Biochemist: The target is a DUF3862 domain-containing protein from Betaproteobacteria: MSFRSAVLACSALWLAACGSPLSMENYNKLKVGQSFDEVKQVIGEPARCDETLGVRSCQWGDEQRGISVNFVGGQVLLLSAKNLK

The starting antibody Fv, with heavy (HC) and light (LC) chains each numbered sequentially, is: VH: QVQLQQSGPRLVRPSQTLSLTCAISGDSISNGVYVVSWIRQSPSRGLEWLGRTIYFPIVKNDYAVSVKSRITVNPDTSRNQFTLQLNSVTPEDTALYYCAREGIIDGKLSPGNLDYWGQGTLVTVSS VL: QSALTQPASVSGSPGQSITISCTGTSSNDIGDGYVNWYQQHPDKAPKVLLYEVSKRASGVSSRFSGSKSGNTASLTISGLQAEDQADYHCSSAAGSTQLVFGGGTKLTVL

Folding the sequences together gives this model.
Amino acid sequence: MSFRSAVLACSALWLAACGSPLSMENYNKLKVGQSFDEVKQVIGEPARCDETLGVRSCQWGDEQRGISVNFVGGQVLLLSAKNLK
Amino acid sequence: QVQLQQSGPRLVRPSQTLSLTCAISGDSISNGVYVVSWIRQSPSRGLEWLGRTIYFPIVKNDYAVSVKSRITVNPDTSRNQFTLQLNSVTPEDTALYYCAREGIIDGKLSPGNLDYWGQGTLVTVSS
Amino acid sequence: QSALTQPASVSGSPGQSITISCTGTSSNDIGDGYVNWYQQHPDKAPKVLLYEVSKRASGVSSRFSGSKSGNTASLTISGLQAEDQADYHCSSAAGSTQLVFGGGTKLTVL
């Protein structure tokens, strides 16, 4: 297996993993204190966000299956996951 | 069981500062994120939200526009309580004052989900 | 003057269903997802019944249900019982820096 073959195999595995960003593996990479951009680098764009009482609340997926994050001052305050594989 | 025990004066004179305490038992305000709101109730205005404090070693306060210039809420972790101060009171500040905890549901804030309330403190502002 | 509009009173007989409305004003929209309902018996603190429009708080009977359409949220109590006689309040926290309450509704069970 050449260096180029190994790189392509890793890229293919990465692409397969990128096809399911809402996973427990990715959720476990999220931490309190991360920025919104740092969260997006792990799980992509949220389906929706709103801001109420100075707290930004974002949902990836939906309330039945997904990741929910509350941000205060641009940083993760609370994280939750529901029904992820 | 979580309980919110309120204390404070029943009578305050105009222009003075109203101080109320909300002590929490059965839970620790230092354990993760803790959220408390203050609400008052009067016959003329019904329920009126005064402010919301999120404590998570850093304090985030949001106050009602009507009292924002006069109100402060501070957590006191050593006594496991929140203290409200309302400055420069007038007879219009006469009300039954409540503190209430906001529940965190599935690891998310739920604004206005006030799942435990204190017993209320009736404060009269009068000469 | 309350920020959300509720009827001052509603009444019903035991076993009936009743609905209490909560409507935003031009300056206080009901918003998405953060409408709450509270029950208050005389001389007692309010108790949360519903949060996030339709989710029941712990221990709340399935006779209590909630919905929202446009700028109006609704609390429905089915199978009305004598102990349901109380004041009912709504609140909203949509998109603003403010939590606002309705004026309250007195429910009488006849």

Every structure and every verdict on binding here is computed rather than measured.

What happens with HC K60L + LC G95Y?

Structural biologist: The pair is predicted to be deleterious. In the starting design, HC K60 in CDR-H2 rests against target V72, and LC G95 in CDR-L3 makes a backbone hydrogen bond to target T52. The candidate has no reliable placement on the target, so its new contacts are unknown. Tyrosine may crowd a spot suited to glycine, but the effects of the two changes cannot be separated here.

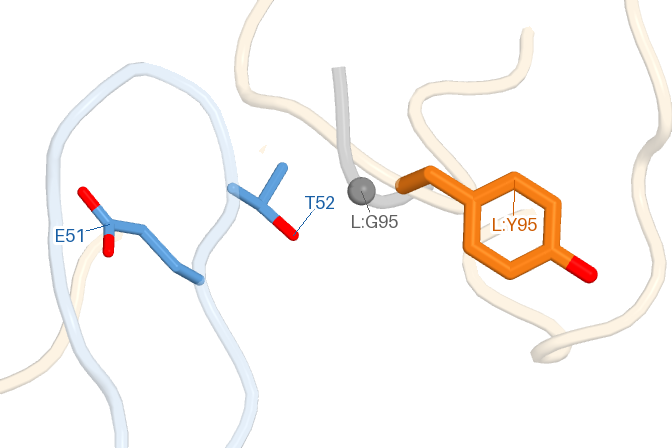
LC G95Y overlaid on the parent pose near target E51 and T52, with the old side chain gray, the new one orange and target residues blue. Only one of the repeated predictions is pictured each time, with dashes for its possible hydrogen bonds; the text goes by what most predictions agree on, which may be fewer bonds.

Biochemist: And HC K60F by itself?

Structural biologist: It is predicted to be deleterious. Phenylalanine seems a reasonable partner for the nonpolar target V72, yet no dependable binding arrangement emerges once it replaces lysine in this sequence. The contacts do not explain why.

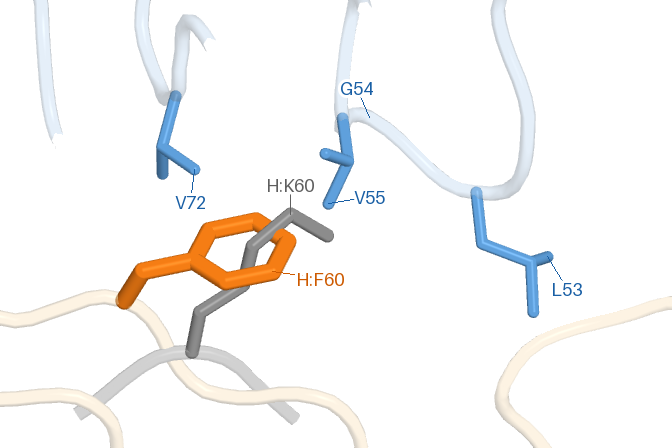
HC K60F beside target L53, G54, V55 and V72.

Biochemist: How does HC K60L do alone?

Structural biologist: This too is predicted to be deleterious, so the leucine is unfavorable even without LC G95Y. With the pose uncertain, I can only suggest that lysine's reach or charge suits the area around target V72 better than a short, branched side chain does.

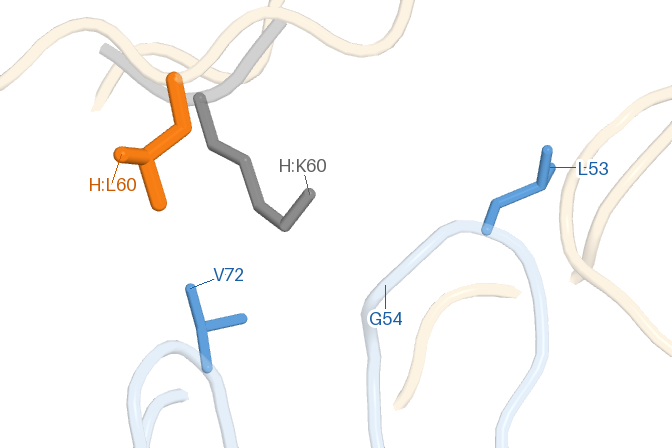
HC K60L overlaid on the parent pose near target L53, G54 and V72.

Biochemist: What about HC K60H + LC G95R?

Structural biologist: The prediction is again deleterious. A polar ring replaces the lysine touching target V72, and a long cation replaces the glycine bonded to target T52. The complex is too uncertain to show what either does, and the starting design remains the parent sequence.

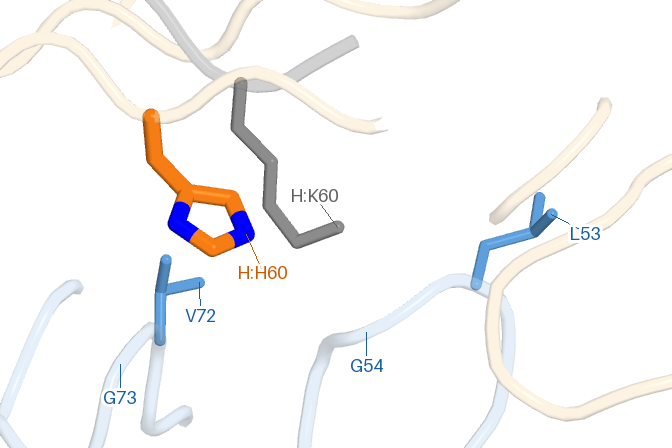
HC K60H with target L53, G54, V72 and G73.

Biochemist: How does HC R52G + HC L109I + LC T97S fare?

Structural biologist: Together they are predicted to be deleterious. In the parent sequence, HC R52 lies against target L53, which LC T97 only grazes. HC L109 in CDR-H3 nestles among target V55, N70, L77 and L78, with a backbone hydrogen bond to that asparagine. Removing the arginine side chain or moving the leucine's branch point could spoil this fit, but there is no trustworthy pose to check.

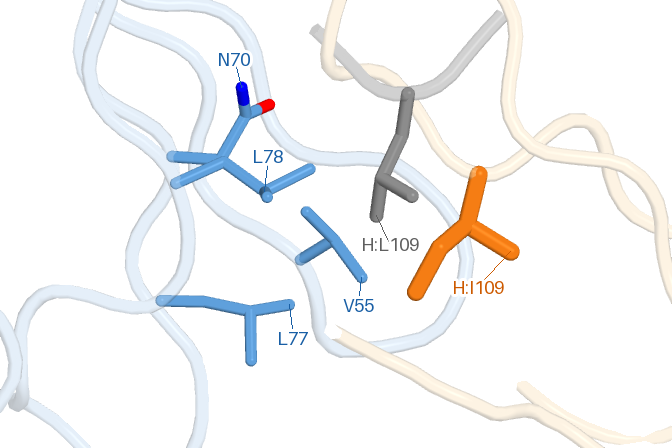
HC L109I among target V55, N70, L77 and L78.

Biochemist: What does HC I104V do?

Structural biologist: That change is predicted to be beneficial, and it joins the parent sequence. Valine is one carbon smaller but keeps this CDR-H3 position against target L78. Nearby, HC P111 gains contact with target V55, while HC L109 loses contact with target L78. The smaller side chain may let the loop settle more comfortably on these nonpolar strand residues.

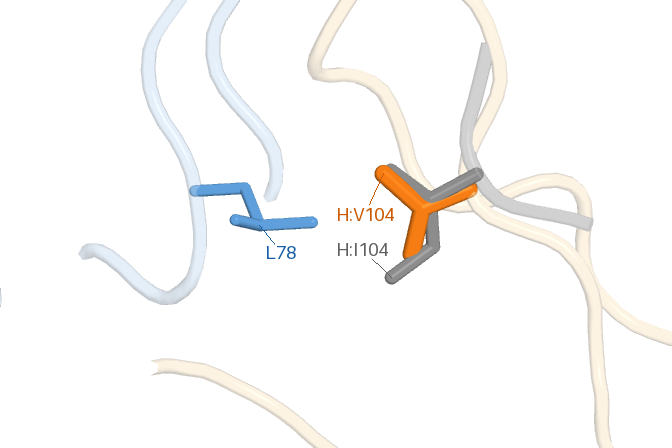
HC I104V next to target L78.

Biochemist: On that background, what about HC V33K + LC L99F?

Structural biologist: This candidate is predicted to be strongly deleterious. HC V33 in CDR-H1 had covered target L77 and L78, and LC L99 had met target L53. No convincing complex forms afterward. Burying a charge against leucines is generally costly, and phenylalanine may be too bulky, so either change could be responsible.

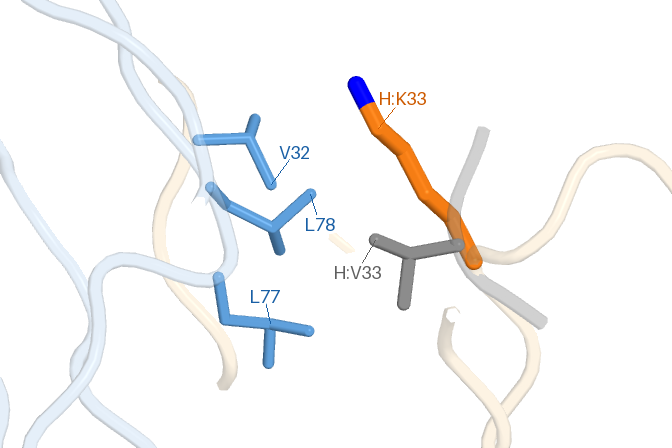
HC V33K near target V32, L77 and L78.

Biochemist: And HC I58M + LC T97K?

Structural biologist: These are predicted to be beneficial, and both are carried forward. HC I58 only brushed target Q75, and methionine extends that light touch to target V32 and G33. LC T97 skimmed target L53 and G54, whereas lysine lies firmly against the glycine. Elsewhere, LC Y34 gains a hydrogen bond to target D50, HC I54 leaves target V72, and the backbone bond between LC S96 and target G54 disappears. Longer, flexible side chains may reach the target's loops more easily, though neither change earns the credit alone.

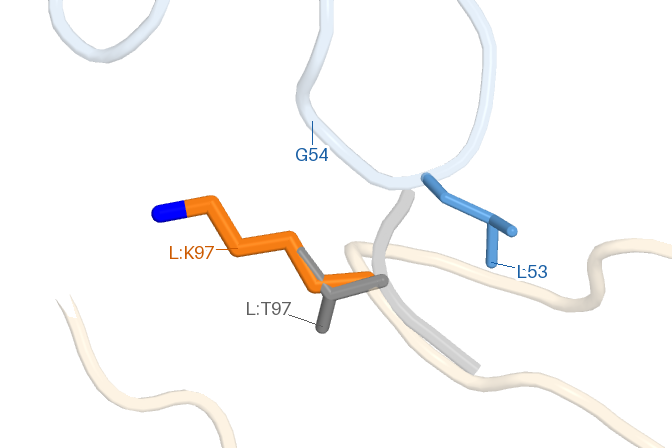
LC T97K beside target L53 and G54.

Biochemist: What comes of HC G103R?

Structural biologist: A strongly deleterious effect is predicted. HC G103 has no consistent contact with the target, yet with arginine there the antibody cannot be placed reliably. The cause may be indirect: CDR-H3 could need glycine's small size or backbone freedom to take its shape.

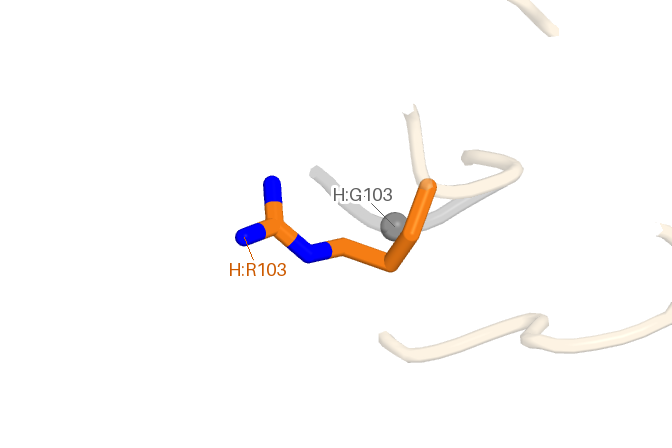
HC G103R overlaid on the parent pose, with no target residue close enough to draw.

Biochemist: How about HC V33I + HC K108D?

Structural biologist: That pair is predicted to be highly deleterious. Isoleucine adds bulk where HC V33 meets target L77 and L78. Aspartate shortens the side chain and reverses the charge where HC K108 leans on target S68. Either might disturb the fit, and the resulting arrangement is too doubtful to tell which.

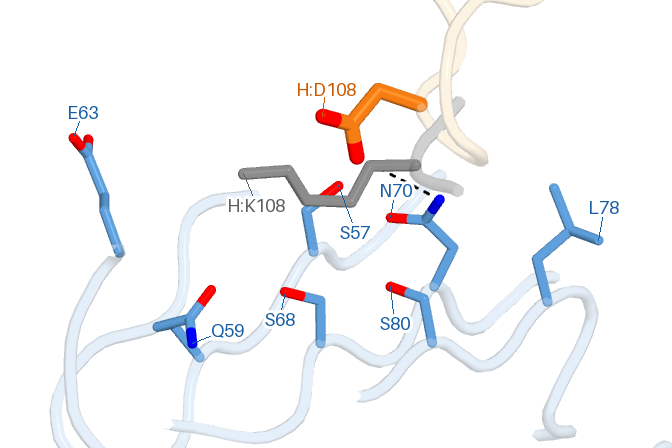
HC K108D with nearby target residues including Q59, E63, S68 and S80.

Biochemist: What is the outcome for HC F56D + HC L109N + LC L99T?

Structural biologist: It is predicted to be strongly deleterious. In the parent sequence, HC F56 covers target V32, V72 and L77, HC L109 touches target V55 and bonds to target N70, and LC L99 meets target L53. All three become smaller or more polar, and no credible pose remains. Lost hydrophobic packing is a plausible cause.

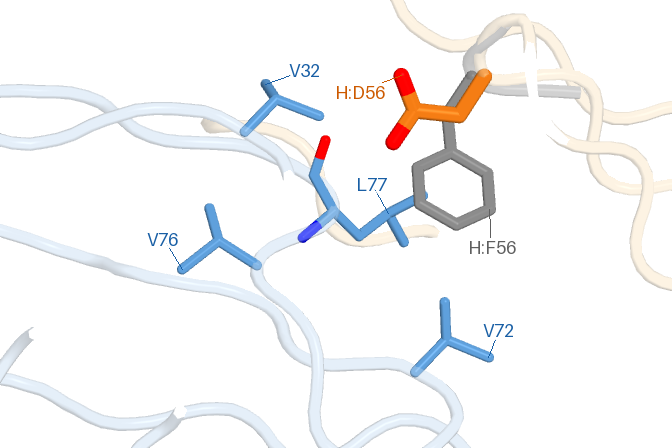
HC F56D overlaid on the parent pose near target V32, V72, V76 and L77.

Biochemist: And the single change HC L109T?

Structural biologist: Alone, it is predicted to be severely deleterious. Leucine's contact with target V55 and its backbone bond to target N70 are gone. The antibody sits differently, with HC T109 bonding backbone to backbone with target L79. This suggests that leucine anchors the parent pose in a way the short, polar threonine cannot.

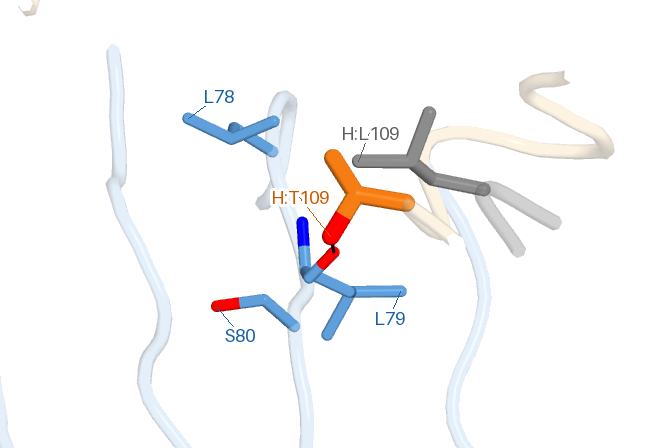
HC L109T near target L78, L79 and S80, with the parent overlaid on the candidate's pose.

Biochemist: What about HC V33I + HC F56Q + HC D106T?

Structural biologist: The prediction is strongly deleterious. HC V33 and HC F56 both lie on the nonpolar patch around target L77, while HC D106 makes a backbone hydrogen bond to target S80. The new contacts cannot be read with confidence. Both candidates containing HC V33I fare badly, but neither isolates it.

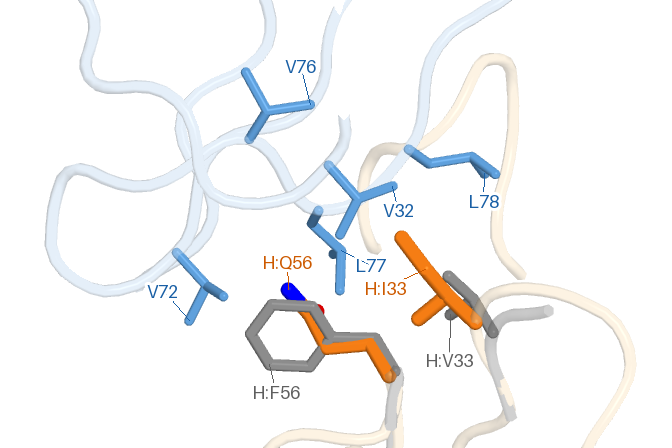
HC F56Q + HC V33I overlaid on the parent pose near target V32, V72, L77 and L78.

Biochemist: How does HC L109T + LC K97F compare with the parent sequence?

Structural biologist: It is predicted to be highly deleterious. The antibody again shifts: HC T109 trades target V55 and N70 for hydrogen bonds to target L79 and S80, and LC F97 meets target S80 and K82 instead of G54. These new contacts apparently fail to replace the old ones, consistent with HC L109T alone.

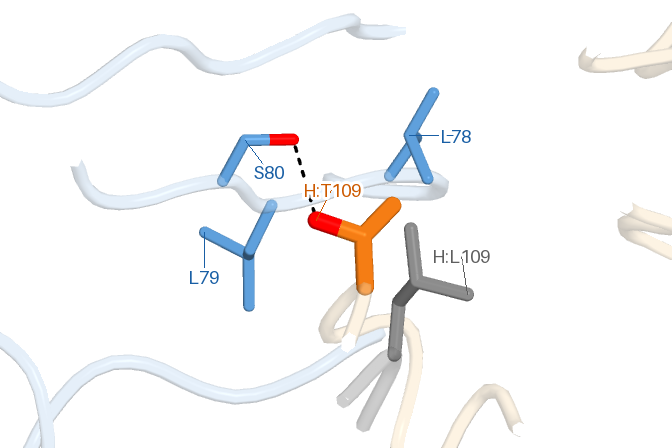
HC L109T beside target L78, L79 and S80, with the parent superimposed on this candidate's pose.

Biochemist: What happens with HC F56S + HC K60F + LC S96P?

Structural biologist: The combination is predicted to be beneficial and becomes the parent sequence. HC S56 keeps contact with target L77 but gives up target V32 and V72. HC F60 lies against target V72, as lysine did. LC position 96 has no stable target contact before or after. Meanwhile, HC L109 gains packing against target N70, and HC V104 loses target L78.

HC K60F was deleterious alone in the starting design, so context matters. Perhaps removing one ring near target V72 makes room for another, or proline steadies CDR-L3. The changes already carried forward could also contribute.

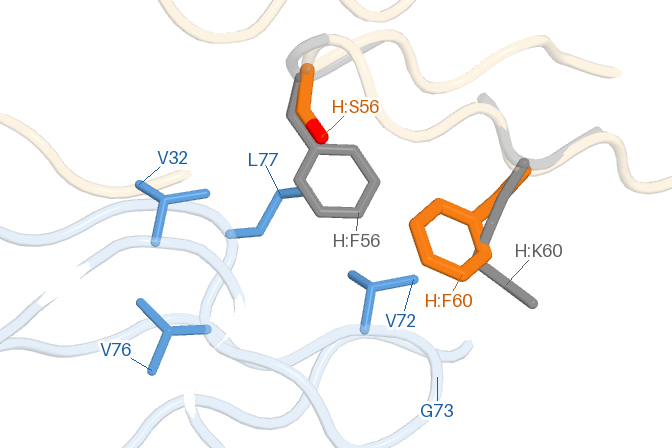
HC F56S + HC K60F with target V32, V72, G73, V76 and L77.

Biochemist: And HC R52L + HC K108S + LC L99Y?

Structural biologist: This set is predicted to be strongly deleterious. HC R52 had both touched target L53 and hydrogen-bonded to its backbone, with LC L99 against the same residue and HC K108 against target S68. Leucine's side chain cannot supply that bond, tyrosine may crowd the loop, and serine has little reach. Without a dependable pose, these remain inferences.

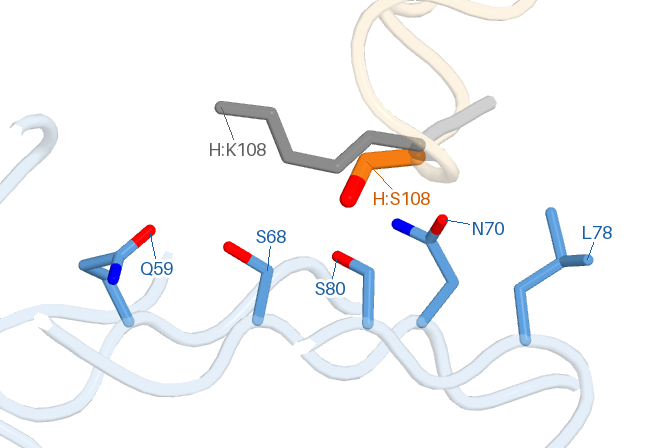
HC K108S near target Q59, S68, N70, L78 and S80.

Biochemist: What about HC S56H + HC M58S + LC K97N?

Structural biologist: They are predicted to be deleterious. HC H56 keeps target L77 and adds target V32, while LC N97 replaces packing against target G54 with a hydrogen bond to its backbone. HC S58 loses the contact that methionine makes with target Q75. The lost packing may outweigh the gains, and the parent sequence stands.

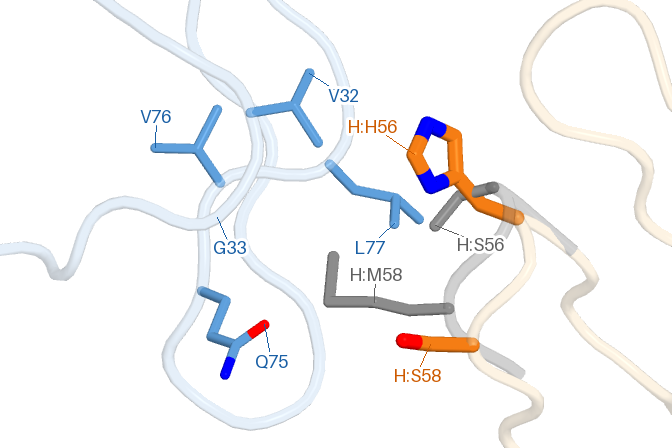
HC S56H + HC M58S with target V32, G33, Q75, V76 and L77.

Biochemist: Which design is best overall?

Structural biologist: The one carrying HC F56S + HC I58M + HC K60F + HC I104V + LC S96P + LC T97K. It is predicted to be far better than the start, with moderate confidence in its modelled interface.

Its sequence is: VH: QVQLQQSGPRLVRPSQTLSLTCAISGDSISNGVYVVSWIRQSPSRGLEWLGRTIYSPMVFNDYAVSVKSRITVNPDTSRNQFTLQLNSVTPEDTALYYCAREGVIDGKLSPGNLDYWGQGTLVTVSS VL: QSALTQPASVSGSPGQSITISCTGTSSNDIGDGYVNWYQQHPDKAPKVLLYEVSKRASGVSSRFSGSKSGNTASLTISGLQAEDQADYHCSSAAGPKQLVFGGGTKLTVL

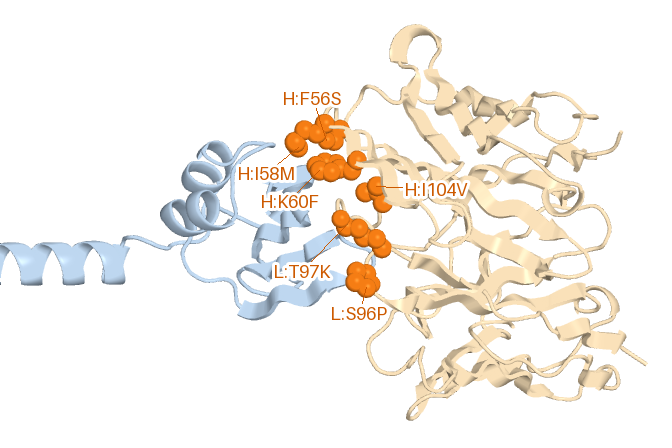
The whole final complex, with the target pale blue, the binder pale orange and side chains that differ from the start as orange spheres.

Biochemist: So what does this target want from a binder?

Structural biologist: The predictions favor well-fitted nonpolar cover for its strands. Leucine at HC 109 has the clearest support, contacting target V55, N70 and L78 and bonding through its backbone to target N70. Compact HC V33 covers target L77 and L78, while HC I54 and HC F60 meet target V72, the latter favored in a combination that includes the small HC S56.

The target's loop around L53 is held by HC R52, HC P111, LC A93 and LC L99, with LC Y34 against target T52. Long, flexible side chains appear to suit HC 58, HC 108 and LC 97, which reach target Q75, S68 and G54 respectively. Within CDR-H3, the predictions prefer glycine at HC 103 and valine at HC 104.

They disfavor threonine at HC 109 and arginine at HC 103. Less certainly, because those changes come in groups, they also argue against charge on the patch around target L77, loss of HC R52 or HC K108, and aromatic bulk at LC 99.